# Recognition of a Halogeometricum DUF7344 protein by an antibody Fv

The target is a DUF7344 domain-containing protein from Halogeometricum, possibly a single domain of it.

Target sequence: MFETLADATPRRVLLALTDDAPVTVRTLARRVEPDSRVSSTRTVLRHQHLPKLERHGFVWWDRADGTVGRGSRWSDVRSILDAIEYPAERTVPA

Starting Fv: VH: QVQLVQSGAEVKKPGASVKVSCKASGYTVDDMHIHWVRQAPGQGLEWMGYIFFDDGVTKYNEKFKGKATMTSDTSASTAYMELSSLRSDDTAVYYCARNDPGSREALAYWGQGTTVTVSS VL: DIVMTQSPSTLSASVGDRVTITCKASQSIGTKLAWYQQKPGKAPKLLISDASTLQSGVPSRFSGSGSGTEFTLTISSLQPDDFATYFCQQSTSGRYTFGQGTKLEIK

In silico complex, binder last:
């Protein structure tokens, strides 16, 4: 899930949700890819990244209202983020 | 410091509607969201839903769909909740509340409450 | 819907007592549980988030524990200011449910 630079988006989603949750998918898109078009980032989030993160229990995602928050297995996210990158810029208690 | 200030008490007859306001101040995050919580006399707390200011995105407790309508005015930093077709069992204190940015889903900040009384 | 059940519904205690209030979830909520204190005529006040994290400004005699389906709020030495109603609340999946409340009364 976190193996390439092309897949940095899932890590950025988890970092963004560490700072503030719940958020809308639109707000998440702005925060994860601030230099990209929001509509493009939302599409990639909805079709690729959010389904995967939801399946692992790291996020909850309400498709109907377009909101995302910290999932039931959020306690595992801190150790995952620490293992992938140092410095972990957004270490927030879960 | 975050503060939530609600509109004053309302007395309404059955069948009327009421619109409660919640003005937020001291908040520095652009995408604010506000929860609404009901407490009937002598009863516990019931979560009604929340609204995000920027998008107007809402999430409702199913119990209150069709009864409550949440809106916002981002330029005024104010959330609104309108209750329609009021009945005597809509008599309650209505709170707005929000979580702490960058922390948890827990409701750290609460308005003072707005008492809505529905009586004939 | 996740149902949150508190026990007891009413608790009588004296100043200085150690009291424990229990909250049970109908399914696992991890640690997504908060505790609130409410006094008559006032808004609820957040005491504890994430099952055990004490809110800033809350006296250290308050503590929370638990995960999964069973949670406790403990007041180690009851003070006069602590007589109130206490609510637990879950926030899993962005939908909130409160327990029915526990009224803590002076004996």
């Amino acid at each position: 899930m976190f193996e390439t630079l092309a897949d940095a988006t899932p890590r950025r989603v988890l970092l963004a949700l560490t700072d503030d949750a719940p958020v809308t998918v639109r707000t998440l898109a702005r925060r994860v890819e601030p230099d990209s078009r929001v509509s493009s980032t939302r599409t990639v989030l909805r079709h690729q990244h959010l389904p995967k993160l939801e399946r692992h229990g790291f996020v909850w995602w309400d498709r109907a209202d377009g909101t995302v928050g910290r999932g039931s297995r959020w306690s595992d996210v801190r150790s995952i983020l620490d293992a992938i990158e140092y410095p972990a810029e957004r270490t927030v208690p879960a | 410091q975050v503060q939530l200030v609600q509109s004053g008490a309302e007395v309404k007859k059955p069948g009327a509607s009421v619109k409660v306001s919640c003005k937020a101040s001291g908040y520095t995050v652009d995408d604010m969201h506000i929860h609404w919580v009901r407490q009937a006399p002598g009863q516990g707390l019931e979560w009604m839903g929340y609204i995000f200011f920027d998008d107007g995105v809402t999430k409702y407790n199913e119990k209150f769909k069709g009864k409550a309508t949440m809106t916002s005015d981002t330029s005024a930093s104010t959330a609104y909740m309108e209750l329609s077709s009021l009945r005597s069992d809509d008599t309650a204190v209505y709170y707005c509340a929000r979580n702490d940015p960058g922390s948890r889903e827990a409701l750290a900040y609460w308005g003072q409450g707005t008492t809505v009384t529905v009586s004939s | 819907d996740i149902v949150m059940t508190q026990s007891p519904s009413t608790l009588s205690a004296s100043v200085g007592d150690r009291v424990t209030i229990t909250c049970k979830a109908s399914q696992s909520i991890g640690t997504k549980l908060a505790w609130y204190q409410q006094k008559p005529g006032k808004a609820p006040k957040l005491l504890i988030s994430d099952a055990s994290t004490l809110q800033s400004g809350v006296p250290s005699r308050f503590s929370g524990s638990g995960s999964g389906t069973e949670f406790t709020l403990t007041i180690s030495s009851l003070q006069p200011d602590d007589f109130a109603t206490y609510f637990c609340q879950q926030s899993t999946s962005g939908r909130y449910t409160f327990g029915q409340g526990t009224k803590l009364e002076i004996k």

All structures and binding effects described here are inferred by computation, not observed in experiments.

## CDR-H2 and the light-chain loops

Round 1 makes the swap H:V57K (H: and L: mark the binder's heavy and light chains, target residues have no prefix, and each chain is numbered sequentially). This CDR-H2 valine rests against T24 and D65. Predicted binding is far weaker, so the start remains the incumbent, the design each round builds on. No reliable pose emerges, but a long, charged lysine may fit poorly where a compact valine sits.

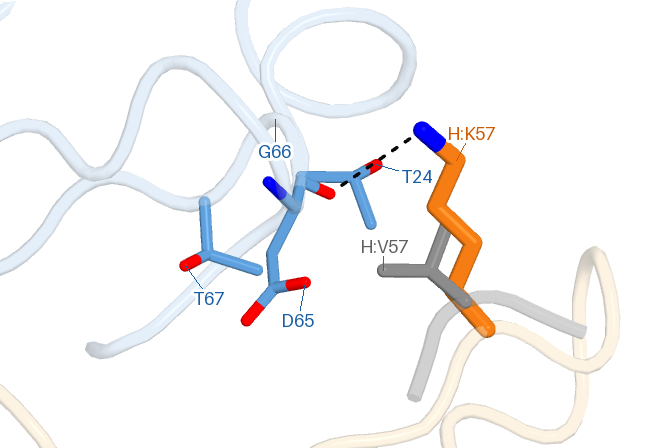
H:V57K beside T24, D65 and T67, with the old side chain gray, the new one orange and target residues blue. Throughout, dashed lines are the polar contacts of just the one model drawn; the discussion ignores those that don't recur across predictions.

Round 2 pairs H:F52S in CDR-H2 with L:S93M in CDR-L3. The phenylalanine covers P22, V23, T24 and T67, while the serine grazes W60. The pair ranks far worse and cannot be placed with confidence. Losing the ring's broad contact is a plausible cause, though the swaps are not separated.

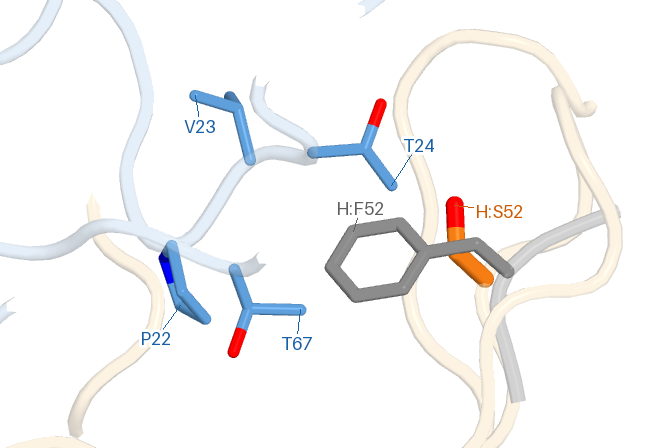
H:F52S laid onto the incumbent's pose, near P22, V23, T24 and T67.

Round 3 tries L:K32R in CDR-L1, where lysine lies against R70 and hydrogen-bonds to its backbone. Predicted binding is essentially unchanged, and lysine stays. Arginine bonds to the backbones of R70 and G71, suggesting that either long hydrogen-bond donor serves.

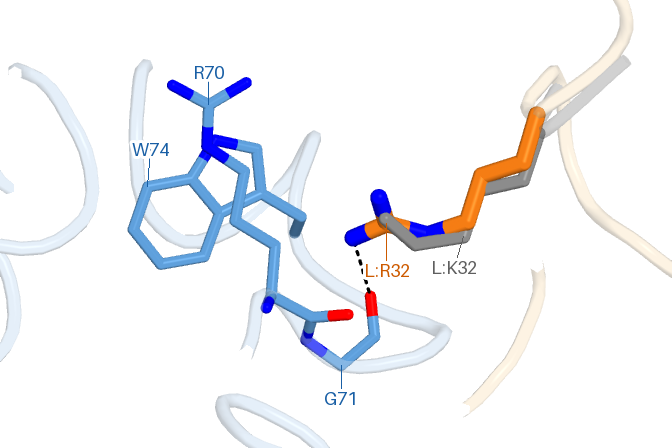
L:K32R with R70, G71 and W74.

In round 4, L:D50P replaces a CDR-L2 aspartate that only brushes A94. The variant ranks worse and has no dependable pose. So slight a contact explains little, but proline may distort the loop.

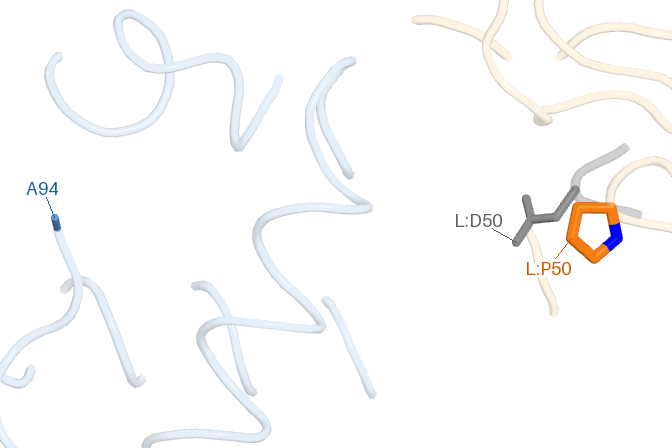
L:D50P near A94.

## The heavy chain around D20 and P22

Round 5 combines H:V29R, at a CDR-H1 position without lasting target contact, and H:F52H, at the ring covering P22 to T24 and T67. Predicted binding is stronger, and both swaps enter the incumbent. In a shifted pose, H:H52 touches and hydrogen-bonds to D20, H:H33 bonds to the P22 backbone, and H:D55 bonds to T27. H:R29 makes no steady contact. The new polar bonds may help, but this round alone credits neither swap.

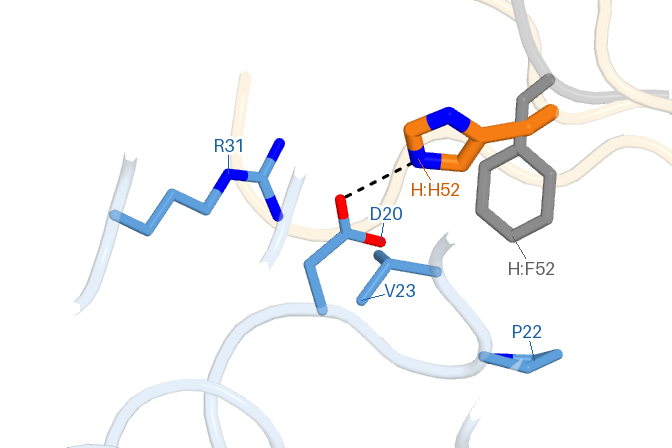
H:F52H near D20, P22 and V23, with the previous binder laid onto the new pose.

Round 6 applies H:H52F to the histidine bonded to D20, leaving H:R29 in place. It ranks worse, so histidine stays. The pose moves, and phenylalanine regains its earlier packing as salt bridges form elsewhere with R26, R30 and R31. The bonds to D20, P22 and T27 disappear, and in this background they seem to be worth more.

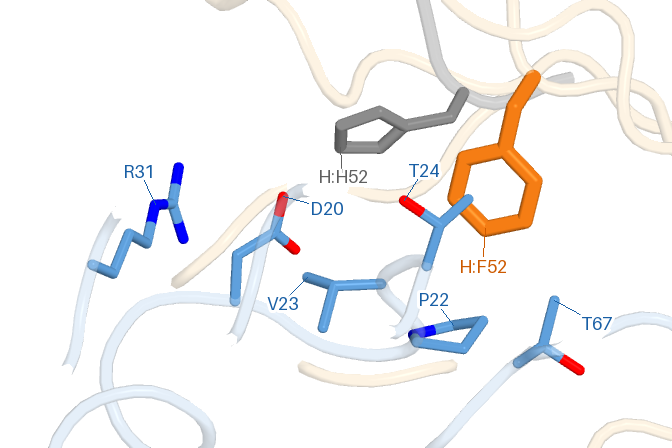
H:H52F among D20, P22, V23, T24 and T67.

Round 7 brings together H:D55K, at the CDR-H2 aspartate bonded to T27, and L:S93Y, at the serine now resting on W60. Far weaker predicted binding follows, with no trustworthy pose. A positive charge near R26 and R30 could be repelled, although either swap might be responsible.

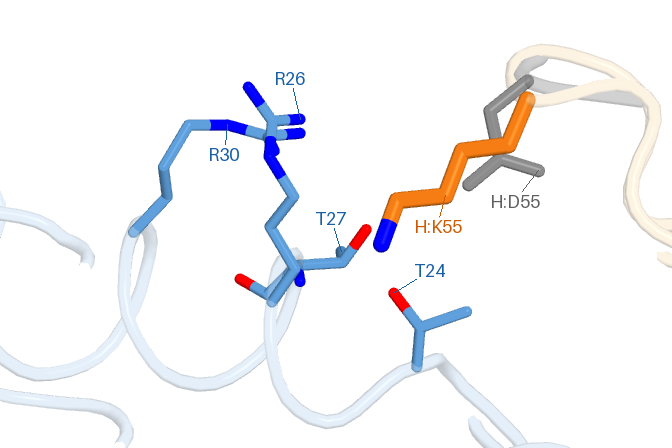
H:D55K laid onto the incumbent's pose, near T24, R26, T27 and R30.

## CDR-H3 and CDR-H1

Round 8 introduces H:R104P in CDR-H3, where arginine makes only glancing contact with R70. The design ranks better and becomes the incumbent. Proline nestles against A21 and R70, and the pose shifts: H:R29 forms a salt bridge with D19, while H:D31 pairs with R31 and touches T27. H:H33 gives up its bond to P22. A compact, uncharged ring probably suits the surroundings of R70 and may stiffen the loop.

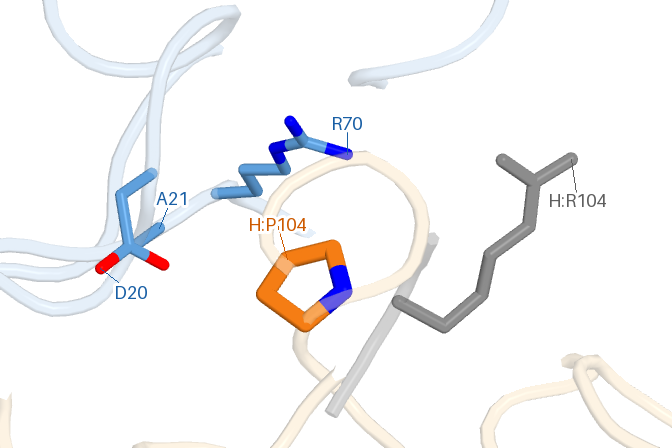
H:R104P near D20, A21 and R70, with the previous binder laid onto the new pose.

Round 9 tests H:M32R at a CDR-H1 methionine with no persistent target contact. Predicted binding weakens. Arginine reaches D20 without forming a salt bridge, and the altered pose separates H:R29 from D19 and H:D31 from T27. The new contact apparently fails to repay those losses.

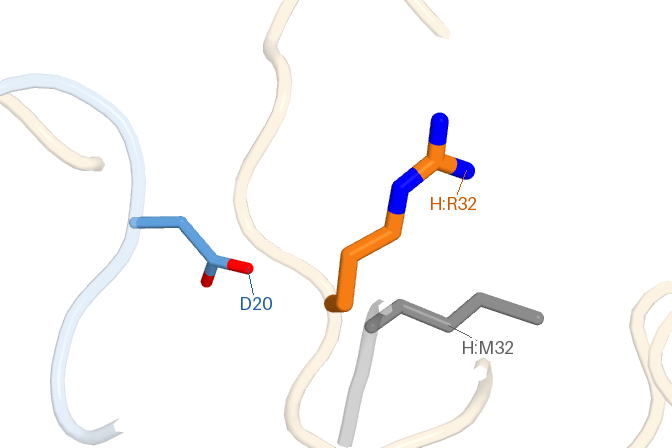
H:M32R beside D20.

In round 10, H:D31F replaces the aspartate that touches T27 and pairs with R31. The ranking holds about level, and the incumbent stands. Phenylalanine settles on D20 as the binder shifts. Hydrogen bonds from H:H33 to P22 and H:H52 to D20 return, perhaps offsetting the lost salt bridges to R31 and D19.

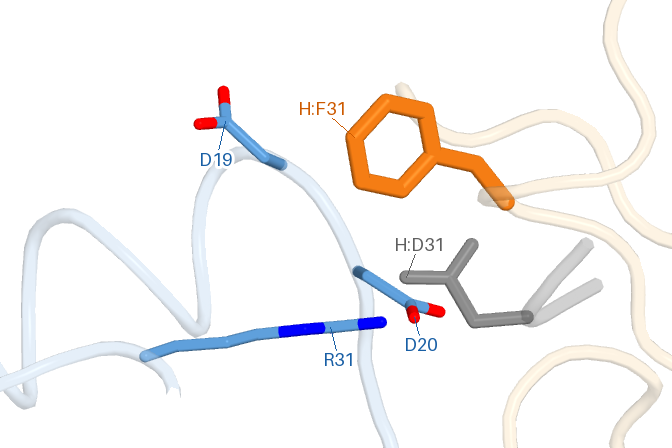
H:D31F near D19, D20 and R31, with the incumbent laid onto the variant's pose.

Round 11 makes H:R29K at the arginine that pairs with D19 and lies close to the like-charged R31. Binding is predicted to be far weaker. Lysine keeps the charge but holds no steady contact, and H:D31 ends up near the similarly acidic D20. Arginine's longer reach and forked head are probably needed for this bridge.

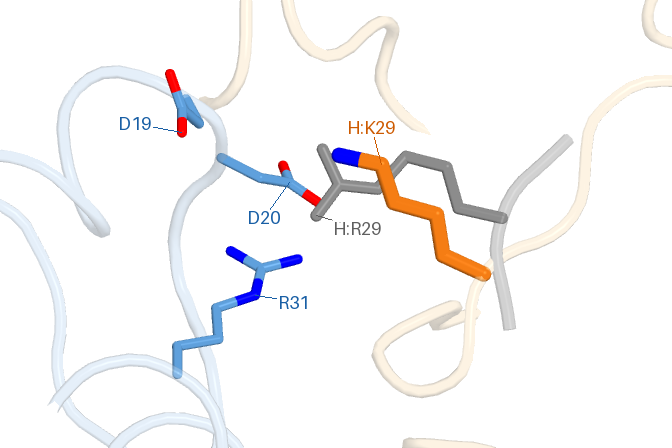
H:R29K with D19, D20 and R31.

## The P22 loop and its flanks

Round 12 revisits H:H52F, with the histidine now lying on P22, V23 and T24 and no longer bonded to D20. Predicted binding is stronger, and phenylalanine joins the incumbent. It keeps those contacts and adds T67. Only H:P104 distinguishes this background from that of round 6, so the pose adopted with proline likely favors a larger, nonpolar ring.

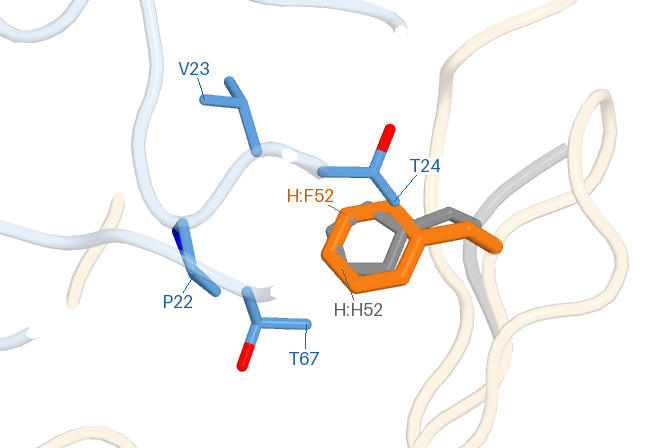
H:H52F against P22, V23, T24 and T67.

Round 13 changes CDR-H3 with H:P101K and H:P104Y. The first proline skims T18 and D19, and the second sits against D20, A21 and R70. The combination ranks worse. Lysine forms a salt bridge with D19 while H:R29 switches to D20, and tyrosine bonds to R78 in place of proline's packing. Lost packing or a looser loop could explain the result, but neither swap is isolated.

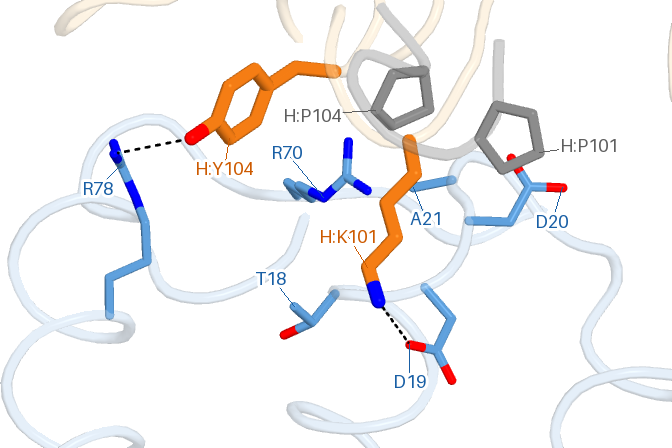
H:P101K and H:P104Y with T18, D19, D20, A21, R70 and R78.

Round 14 takes L:S93Y alone, at a serine in marginal contact with W60. Predicted binding hardly moves, and serine is retained. Tyrosine does lean on W60, evidently to little benefit. This tolerance points toward H:D55K as the liability in round 7, although the background has since changed.

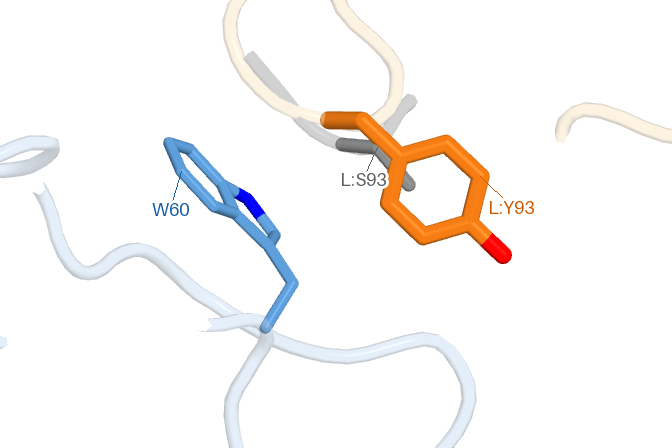
L:S93Y beside W60.

Round 15 applies H:P104I to the proline lodged against D20, A21 and R70. The variant ranks far worse and yields no convincing pose. Since isoleucine is also nonpolar, proline's shape or backbone constraint probably matters more than hydrophobicity.

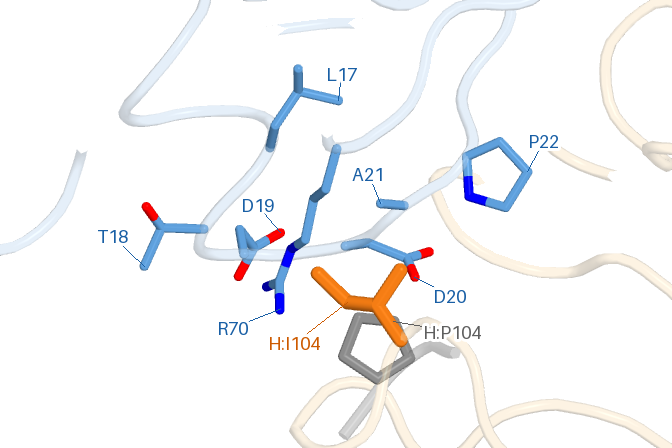
H:P104I laid onto the incumbent's pose, near D20, A21 and R70.

Round 16 tries H:P104Q at the same proline, with the same neighbors. Predicted binding is weaker. Glutamine hydrogen-bonds to R70, and H:E105 trades packing on R70 for a salt bridge. These polar contacts appear to be worth less than the close fit of the ring.

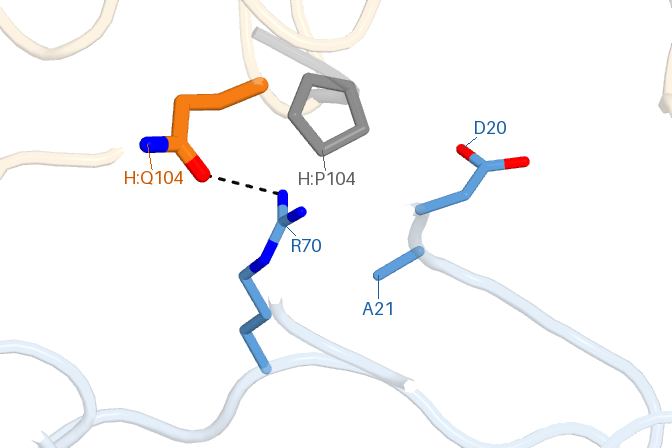
H:P104Q with D20, A21 and R70.

## Contacts with P22 and the R70 backbone

In round 17, H:Y50H replaces a CDR-H2 tyrosine that presses on P22. It ranks far worse. Histidine scarcely reaches P22, and the contacts of H:R29 with D19 and H:D31 with T27 vanish. Aromatic faces pack well on proline, and the larger ring may also help seat the heavy chain.

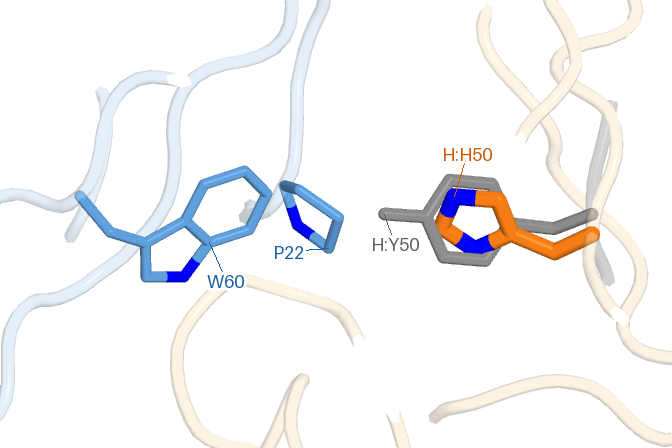
H:Y50H near P22 and W60.

Round 18 makes L:K32E at the lysine bonded to the R70 backbone. The result is far weaker predicted binding. Glutamate lies against R70 and W74 without that bond, while H:D55 leaves T24 and H:R29 moves from D19 to D20. Together with the tolerance for arginine, this suggests a need for a positively charged hydrogen-bond donor.

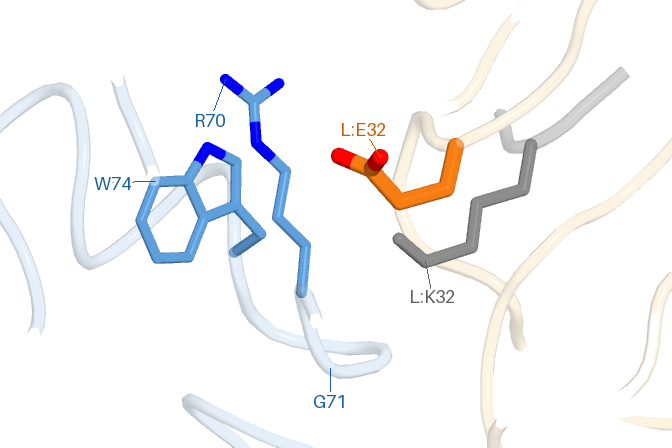
L:K32E with R70, G71 and W74.

## The whole interface

The best design is the incumbent from round 12, which differs from the start by H:V29R and H:R104P. It ranks far better than the start, and its interface is predicted with confidence.

Final Fv: VH: QVQLVQSGAEVKKPGASVKVSCKASGYTRDDMHIHWVRQAPGQGLEWMGYIFFDDGVTKYNEKFKGKATMTSDTSASTAYMELSSLRSDDTAVYYCARNDPGSPEALAYWGQGTTVTVSS VL: DIVMTQSPSTLSASVGDRVTITCKASQSIGTKLAWYQQKPGKAPKLLISDASTLQSGVPSRFSGSGSGTEFTLTISSLQPDDFATYFCQQSTSGRYTFGQGTKLEIK

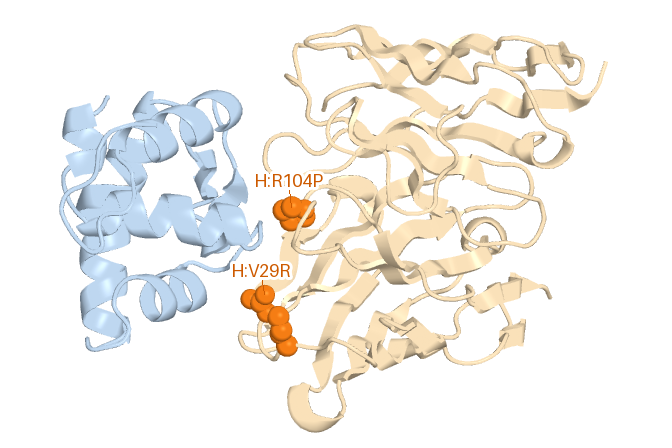
The final complex, with the target pale blue, the binder pale orange and side chains that differ from the start as orange spheres.

The predictions favor a binder that grips the target's D19 to T24 stretch with its heavy chain. H:H33, H:Y50 and H:F52 surround P22 with rings, compact H:V57 rests on T24 and D65, and a proline at H:104 fits against D20, A21 and R70. Phenylalanine outranks histidine at H:52 when that proline is present, but not with arginine in its place.

Around this center, the models favor complementary charges: arginine at H:29 for D19, aspartates at H:54 and H:55 for R30 and R26, and lysine at H:59 for D62 and D65. The roles of H:H33, H:D54 and H:K59 rest on modelled contacts alone. Lysine or arginine at L:32 supplies the bond to the R70 backbone, while H:31 and L:93 accept an aromatic residue without clear gain.

The predictions argue against lysine at H:29 or H:57, histidine at H:50, arginine at H:32, glutamate at L:32, proline at L:50 and the tested replacements for H:P104. Paired swaps also cast doubt on removing the ring at H:52 or reversing the charge at H:55.